Student: The target is gluconokinase from Bacteroidota, perhaps one domain of it, and the binder is an 85-residue minibinder.
Target sequence: MIHPTIYIVMGVSASGKTTIAKKLSEQLKIKYIEADDYHSDANKEKMSNGIPLNDEDRLPWLEALHQVALEHIQDKTSAVMTCSALKEKYRKILTESIEENVQFIFLKGSYELIYDRIAYRKNHFMVASLLKSQFDTLEEPNNAIVVDVSGSIEENMNELMQQLT
Starting binder, our first reference: PPEFWSKDERERRIALEEARDHLREFAMFVDDPSDEIRELFREAARLIKKLMRLPPNSPEAKRLMKELYEVFEELDRAILEQMDQ

Here is the predicted structure of the unmutated complex.
């Protein structure tokens, strides 16, 4: 009956990861894990000062998230977390030894769609090249549930729930 | 541009919070940034922190918002140049 599942909602910045993850957590009545809470104090300091992280900085964070996932699976409880997880090597760290218990949910939108959504807002700040850099970095997952984010949040959730059932 | 910013204090604060969150998210995942890009991120973060502490309609806030847009434009240029190398 109970097969613990860790749902990892991934995608580029502004793809809707947090909104979808929180709604999924509510729909399934499972815990929402705030991934940023698991950064080291050093990483939090860098982020608060706008200093980019490198892979050496990210590794302990990814390992901490992996440990949280392991603990949930051991306790037979499901959870939802967000993580951009743009590269396969990050996804492999998150799923080490628990691949059968992890379901990636990839929020897929074109660069133009996501850029237009951000640029439409009055009083926005947008660095287009940073978004383009994320799309350049993205290695699309092979075994994720893919949600086309061109629709409303409600439409995206309906699509996701259909694929989960 | 700064002249497009809402006169509504709440809307300006929401926009600054979004800028802070977007900058933080992008900084977590930018790959192999040059020293110039690192410095521009630091400058943007510093400006956002100052702006969050100021009344949104104050003359100093308007000046810093202009400066922040300029930093974002320089970030855009620097990142595109790095991607072309």
């Amino acid at each position: 009956m109970i097969h613990p599942t860790i749902y990892i909602v991934m995608g580029v910045s502004a793809s809707g990861k947090t909104t979808i993850a929180k709604k999924l957590s509510e729909q399934l009545k499972i815990k929402y894990i705030e991934a940023d809470d698991y950064h080291s104090d050093a990483n939090k300091e860098k982020m608060s000062n706008g200093i980019p992280l490198n892979d050496e900085d990210r590794l302990p964070w990814l390992e901490a998230l992996h440990q949280v996932a392991l603990e949930h699976i051991q306790d037979k409880t499901s959870a939802v977390m967000t993580c951009s997880a743009l590269k396969e090597k990050y996804r492999k760290i998150l799923t080490e030894s628990i691949e059968e218990n992890v379901q990636f949910i990839f929020l897929k939108g074109s660069y133009e769609l996501i850029y237009d959504r951000i640029a439409y807002r009055k009083n926005h700040f947008m660095v287009a090249s940073l978004l383009k850099s994320q799309f350049d970095t993205l290695e699309e997952p092979n075994n994720a549930i893919v949600v086309d984010v061109s629709g409303s949040i409600e439409e995206n959730m309906n699509e996701l729930m259909q694929q989960l059932t | 541009p700064p002249e497009f910013w809402s006169k509504d204090e709440r809307e300006r604060r929401i926009a600054l919070e979004e800028a802070r969150d977007h900058l933080r998210e992008f900084a977590m995942f930018v790959d192999d940034p040059s020293d110039e890009i690192r410095e521009l991120f630091r400058e943007a973060a510093r400006l956002i922190k100052k702006l969050m502490r100021l009344p949104p309609n104050s003359p100093e806030a308007k000046r810093l918002m202009k400066e922040l847009y300029e930093v974002f434009e320089e970030l855009d240029r620097a990142i595109l140049e790095q991607m072309d190398q």
Structures and outcomes alike are computed estimates of interface quality, and no experiment backs them. The first variant makes one change, L80F, on the binder's helix 4. How does it do?

Tutor: It is level with the reference by the score, so the reference stays. In the reference, L80 rests against the target's S129; F80 has only slight contact there. Perhaps this spot asks little of its side chain, so a larger, aromatic one changes little.

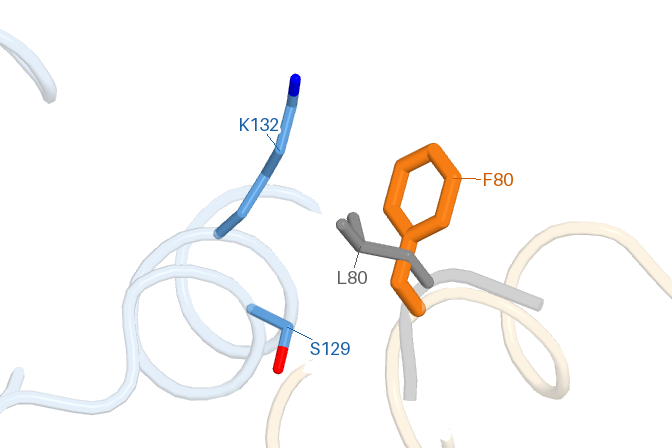
Binder change L80F near the target's S129 and K132, with the old side chain gray, the new one orange and the target blue. Throughout, dashed lines are the polar contacts of just the one model drawn; a bond that most other predictions lack is treated as absent in the text.

Student: Next, three changes together: S6H on helix 1, F26R on helix 2 and R42N on helix 3. What happens?

Tutor: This variant is inferior by the score, and the reference is kept. F26 sits against the target's S13, L130, L131 and Q134, S6 gives a backbone hydrogen bond to N123, and R42 only brushes N49, G50 and I51. None of the new side chains is placed reliably by the model. A charged arginine probably suits the greasy L130 and L131 poorly, but the three changes can't be separated.

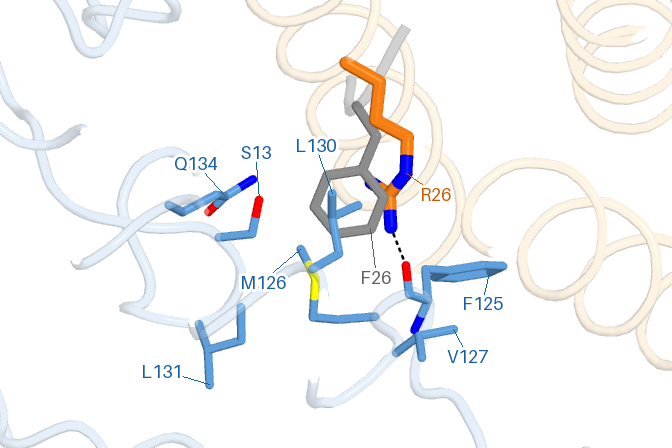
Binder change F26R near the target's S13, L130, L131 and Q134.

Student: Now E25M and F29M on helix 2, with F72Y on helix 4. Where does that land?

Tutor: It is inferior by the score, so we stay with the starting design. E25 has a hydrogen bond to the target's S13 and a salt bridge with K17, F29 lies on R58, W61 and S84, and F72 covers F125 and V127. The model gives no dependable placement for the replacements. Methionine has no charge to offer K17, which may contribute, though no single change can be blamed.

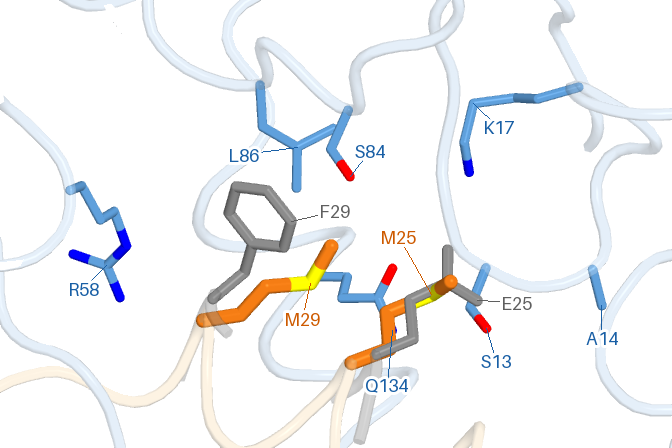
Binder changes E25M and F29M near the target's S13, K17, R58 and S84.

Student: Then F26D on helix 2, D31T in the loop after it, and L75I on helix 4?

Tutor: By the score this one is inferior too, and the reference doesn't move. The starting F26 has its contacts with S13, L130, L131 and Q134, D31 pairs with the target's K87, and L75 lightly touches V127 and S129. Again the new side chains have no trustworthy position. Aspartate is small and charged, likely a poor match for two leucines; how much the other changes matter is unknown.

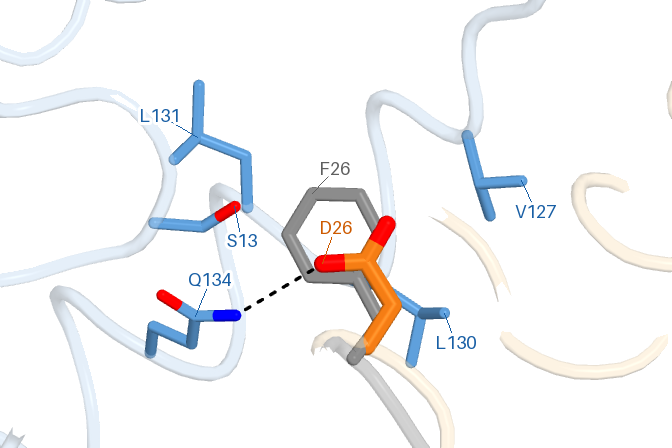
Binder change F26D near the target's S13, L130, L131 and Q134.

Student: The next variant combines E18K on helix 2, K49Q on helix 3 and F72L on helix 4. How does it compare?

Tutor: The score puts it level with the reference, which stays. E18 forms a salt bridge with the target's R121, whereas K18 sets positive charge near positive charge. K49 hydrogen-bonds to N49 and to the backbone of S48; Q49 keeps only the S48 bond. L72 meets F125 more lightly than F72 did. W5 and S6 also lose their contacts, while H22 gains a hydrogen bond to S13. These losses would suggest a drop, so the contacts don't explain the tie.

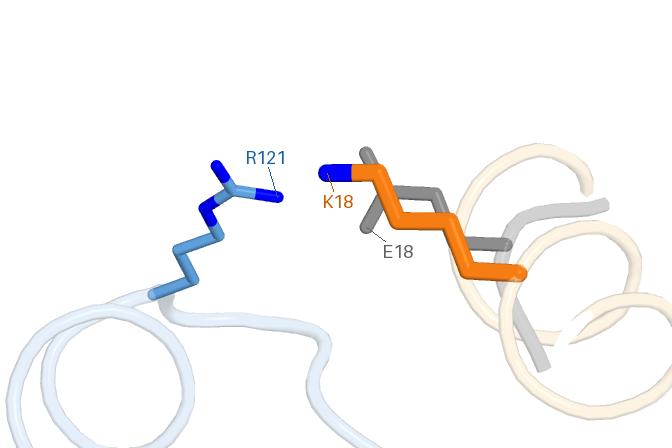
Binder change E18K near the target's R121.

Student: What about F29T on helix 2 together with M65F and L80Y on helix 4?

Tutor: This variant is superior by the score and becomes the reference, so T29, F65 and Y80 are carried forward. F29's contacts with R58, W61 and S84 give way to a hydrogen bond from T29 to the target's Q134. M65 had no steady contact, but F65 lies against F125. Y80 only grazes S129. F4 now reaches H124 and F125, while W5 and S6 let go of the target. An aromatic side chain facing F125 is a plausible source of the gain, but the three changes arrived together.

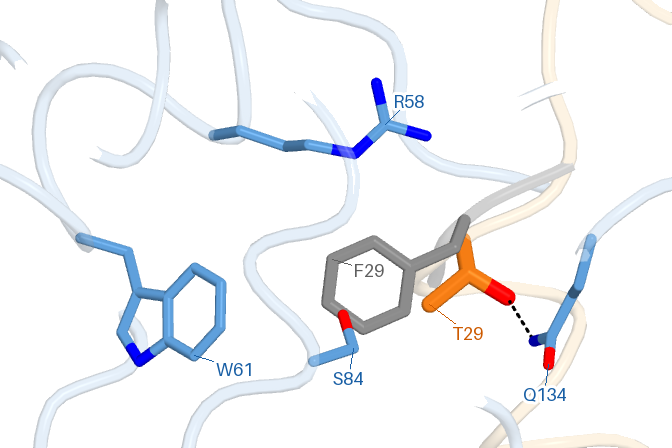
Binder change F29T near the target's R58, W61, S84 and Q134.

Student: On that new reference, F72Y is made alone, on helix 4. What does it do?

Tutor: It is inferior by the score, and F72 stays. Both side chains touch the target's F125 and V127, so the local contacts look alike. Elsewhere, F4 loses H124, F41 loses P52 and K49 loses its bond to S48's backbone, while A15 and M28 each gain a contact. Tyrosine's added polar hydroxyl may be unwelcome in this greasy spot, though the contacts don't settle it.

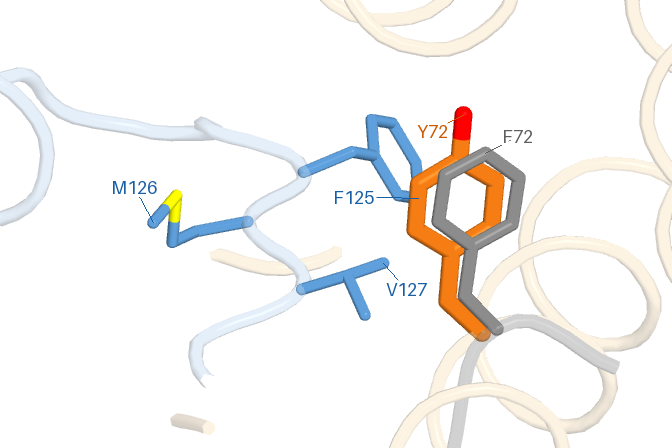
Binder change F72Y near the target's F125, M126 and V127.

Student: R24H, also a single change, is on helix 2. And this one?

Tutor: It comes out level by the score, so R24 remains for now. Arginine and histidine both lie against the target's M47, and no other contact shifts. Keeping that contact may be enough here, even with a shorter side chain.

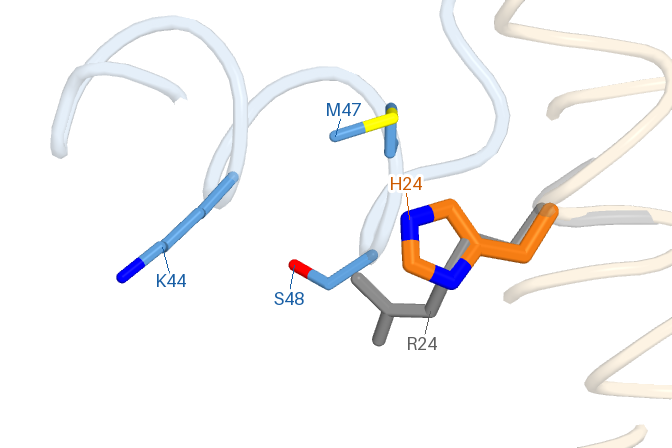
Binder change R24H near the target's K44, M47 and S48.

Student: F26V is another lone change, in the middle of helix 2. What follows?

Tutor: It is far inferior by the score, and the reference holds. F26 touches S13, L130, L131 and Q134; V26 keeps only L130. Valine is greasy but much smaller, so it probably leaves part of this patch uncovered. Here the loss does belong to position 26.

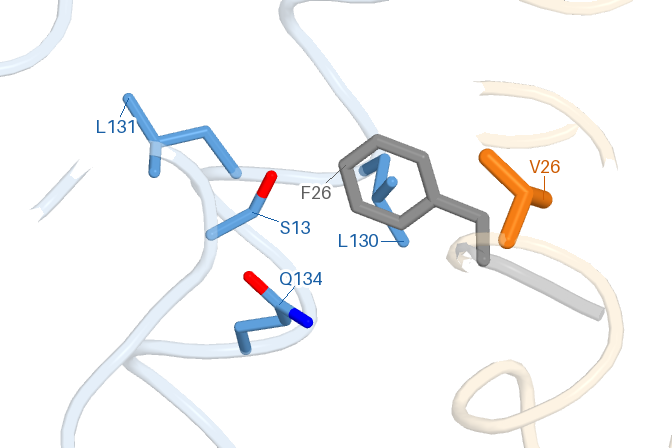
Binder change F26V near the target's S13, L130, L131 and Q134.

Student: Three changes again: D8S in the loop after helix 1, and H22T and T29M on helix 2. The result?

Tutor: Level by the score, with no change of reference. Position 8 has no steady contact before or after. H22 leans on the target's M126, while T22 barely reaches F125. T29 trades its hydrogen bond to Q134 for M29's contacts with S84, L86 and Q134. K7 gains H124 and M83 loses S129. Perhaps greasy contact at 29 makes up for the lost polar one, but the changes are not isolated.

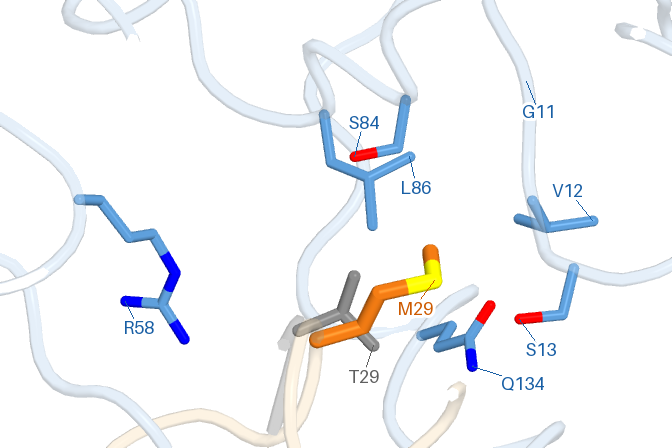
Binder change T29M near the target's S84, L86 and Q134.

Student: Next come R42H and K49F on helix 3, with D76E on helix 4. How do they fare?

Tutor: The variant is inferior by the score, and the reference is retained. D76 hydrogen-bonds to S129 and to the backbone of A128 and S129; E76, one carbon longer, still touches both residues but without those bonds. K49's hydrogen bonds to S48 and N49 vanish with F49, which finds no steady contact, and H42 holds I51 less firmly than R42. The lost hydrogen bonding may well be the cause, with the share of each change unknown.

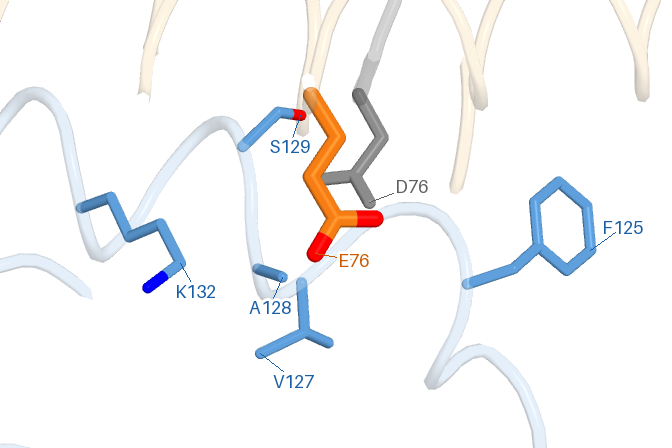
Binder change D76E near the target's V127, A128 and S129.

Student: Y80R goes in alone, near the end of helix 4. Does the score move?

Tutor: No, the two are level by the score, and Y80 stays. Tyrosine and arginine both just skim the target's S129. Y69 gains F125, while F4 loses H124 and M83 loses S129. With so little contact at stake, the side chain's character probably matters little here.

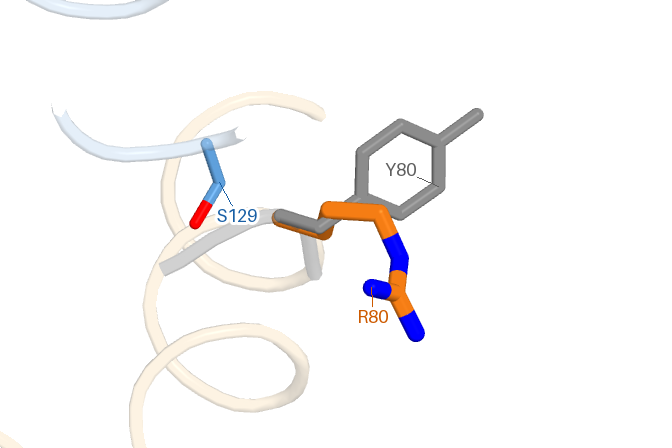
Binder change Y80R near the target's S129.

Student: Now E3N on helix 1, F26M on helix 2 and F72Y on helix 4, all at once?

Tutor: By the score the variant is inferior, so none of the three is kept. Residue 3 only brushes the target, at H124 before and at N123 and H124 after. M26 covers V127 and L130 but not S13, L131 or Q134. Y72 again touches F125 and V127. Since F72Y was inferior alone, it may account for the drop, which leaves M26 unjudged.

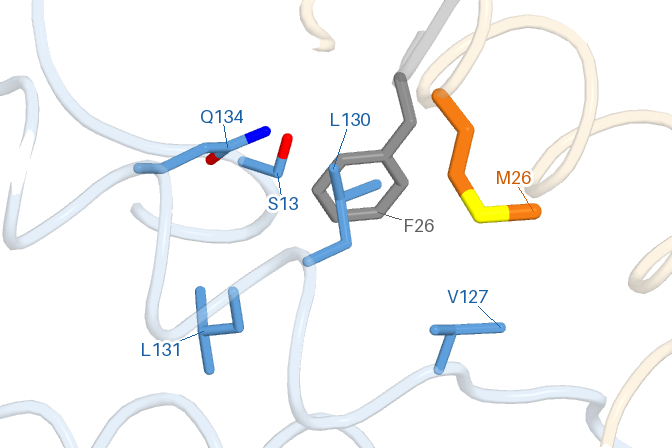
Binder change F26M near the target's S13, V127, L130 and Q134.

Student: A27V is a single change on helix 2, facing the target's loop around P52. What does it bring?

Tutor: It is far superior by the score and becomes the reference, so V27 is carried forward. A27 offers a backbone-to-backbone hydrogen bond with L53. V27 keeps that bond and adds contacts with M47, G50, I51 and P52. Valine's extra greasy bulk probably fills space that alanine left open, and as the only change, it earns the credit.

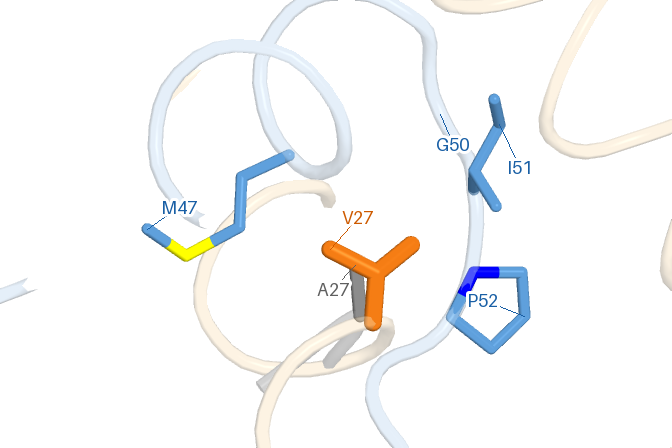
Binder change A27V near the target's M47, G50, I51 and P52.

Student: On top of V27, helix 2 takes H22V, R24H and F26M together. What is the outcome?

Tutor: It is superior by the score, and all three changes join the reference. H22 had no steady contact, but V22 lies on the target's V127. R24 gives up a salt bridge with D36; H24 stays on M47 and hydrogen-bonds to its backbone. M26 touches V127 and L130, just as F26 did in this reference. E25 trades its salt bridge with K17 for contacts with L130 and Q134, and E18 swaps R121 for N123. The new greasy contact at 22 may help, but the credit is shared.

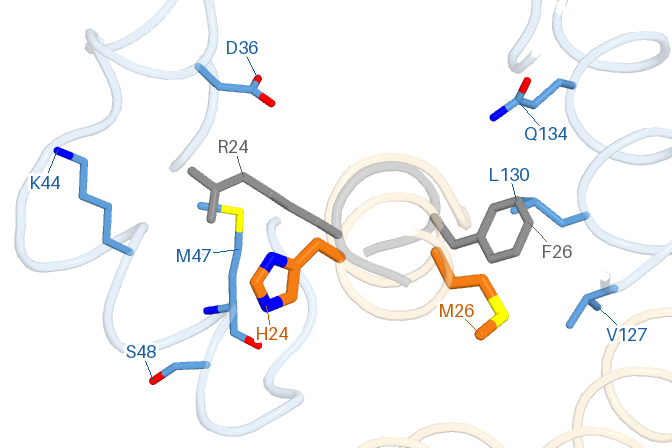
Binder changes R24H and F26M near the target's D36, M47, V127 and L130.

Student: So which design ends up as the overall best?

Tutor: This last variant does, and it is far superior to the starting design by the score.
Final binder: PPEFWSKDERERRIALEEARDVLHEMVMTVDDPSDEIRELFREAARLIKKLMRLPPNSPEAKRLFKELYEVFEELDRAIYEQMDQ

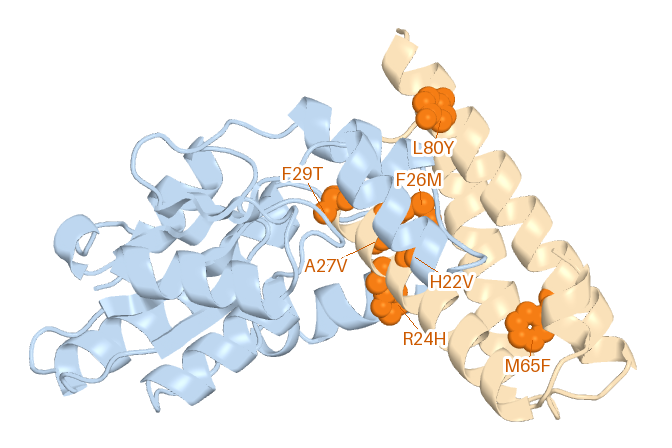
The whole final complex, target pale blue and binder pale orange, with side chains that differ from the start as orange spheres.

Student: What, then, does this target want from a binder?

Tutor: The predictions favor a greasy helix 2 first. Position 27 wants valine rather than alanine, against M47 and the loop from G50 to P52. Position 26 needs a sizeable greasy side chain over L130: valine is too small, and the variants with arginine or aspartate there were inferior, though in company. Methionine serves in the final design, but was never tested alone. Position 24 accepts arginine or histidine against M47.

On helix 4, keep phenylalanine at 72, by F125 and V127, and avoid tyrosine there; leucine came out level, but only alongside other changes. Phenylalanine at 65 adds cover for F125, though its own share is unproven. Keep D76 for its hydrogen bonds to A128 and S129, and K49 on helix 3 for those to S48 and N49; the evidence for both comes from combined changes. Position 80 is forgiving, and 29 seems to be as well, since threonine and methionine both serve. Above all, avoid shrinking or charging the greasy center of helix 2.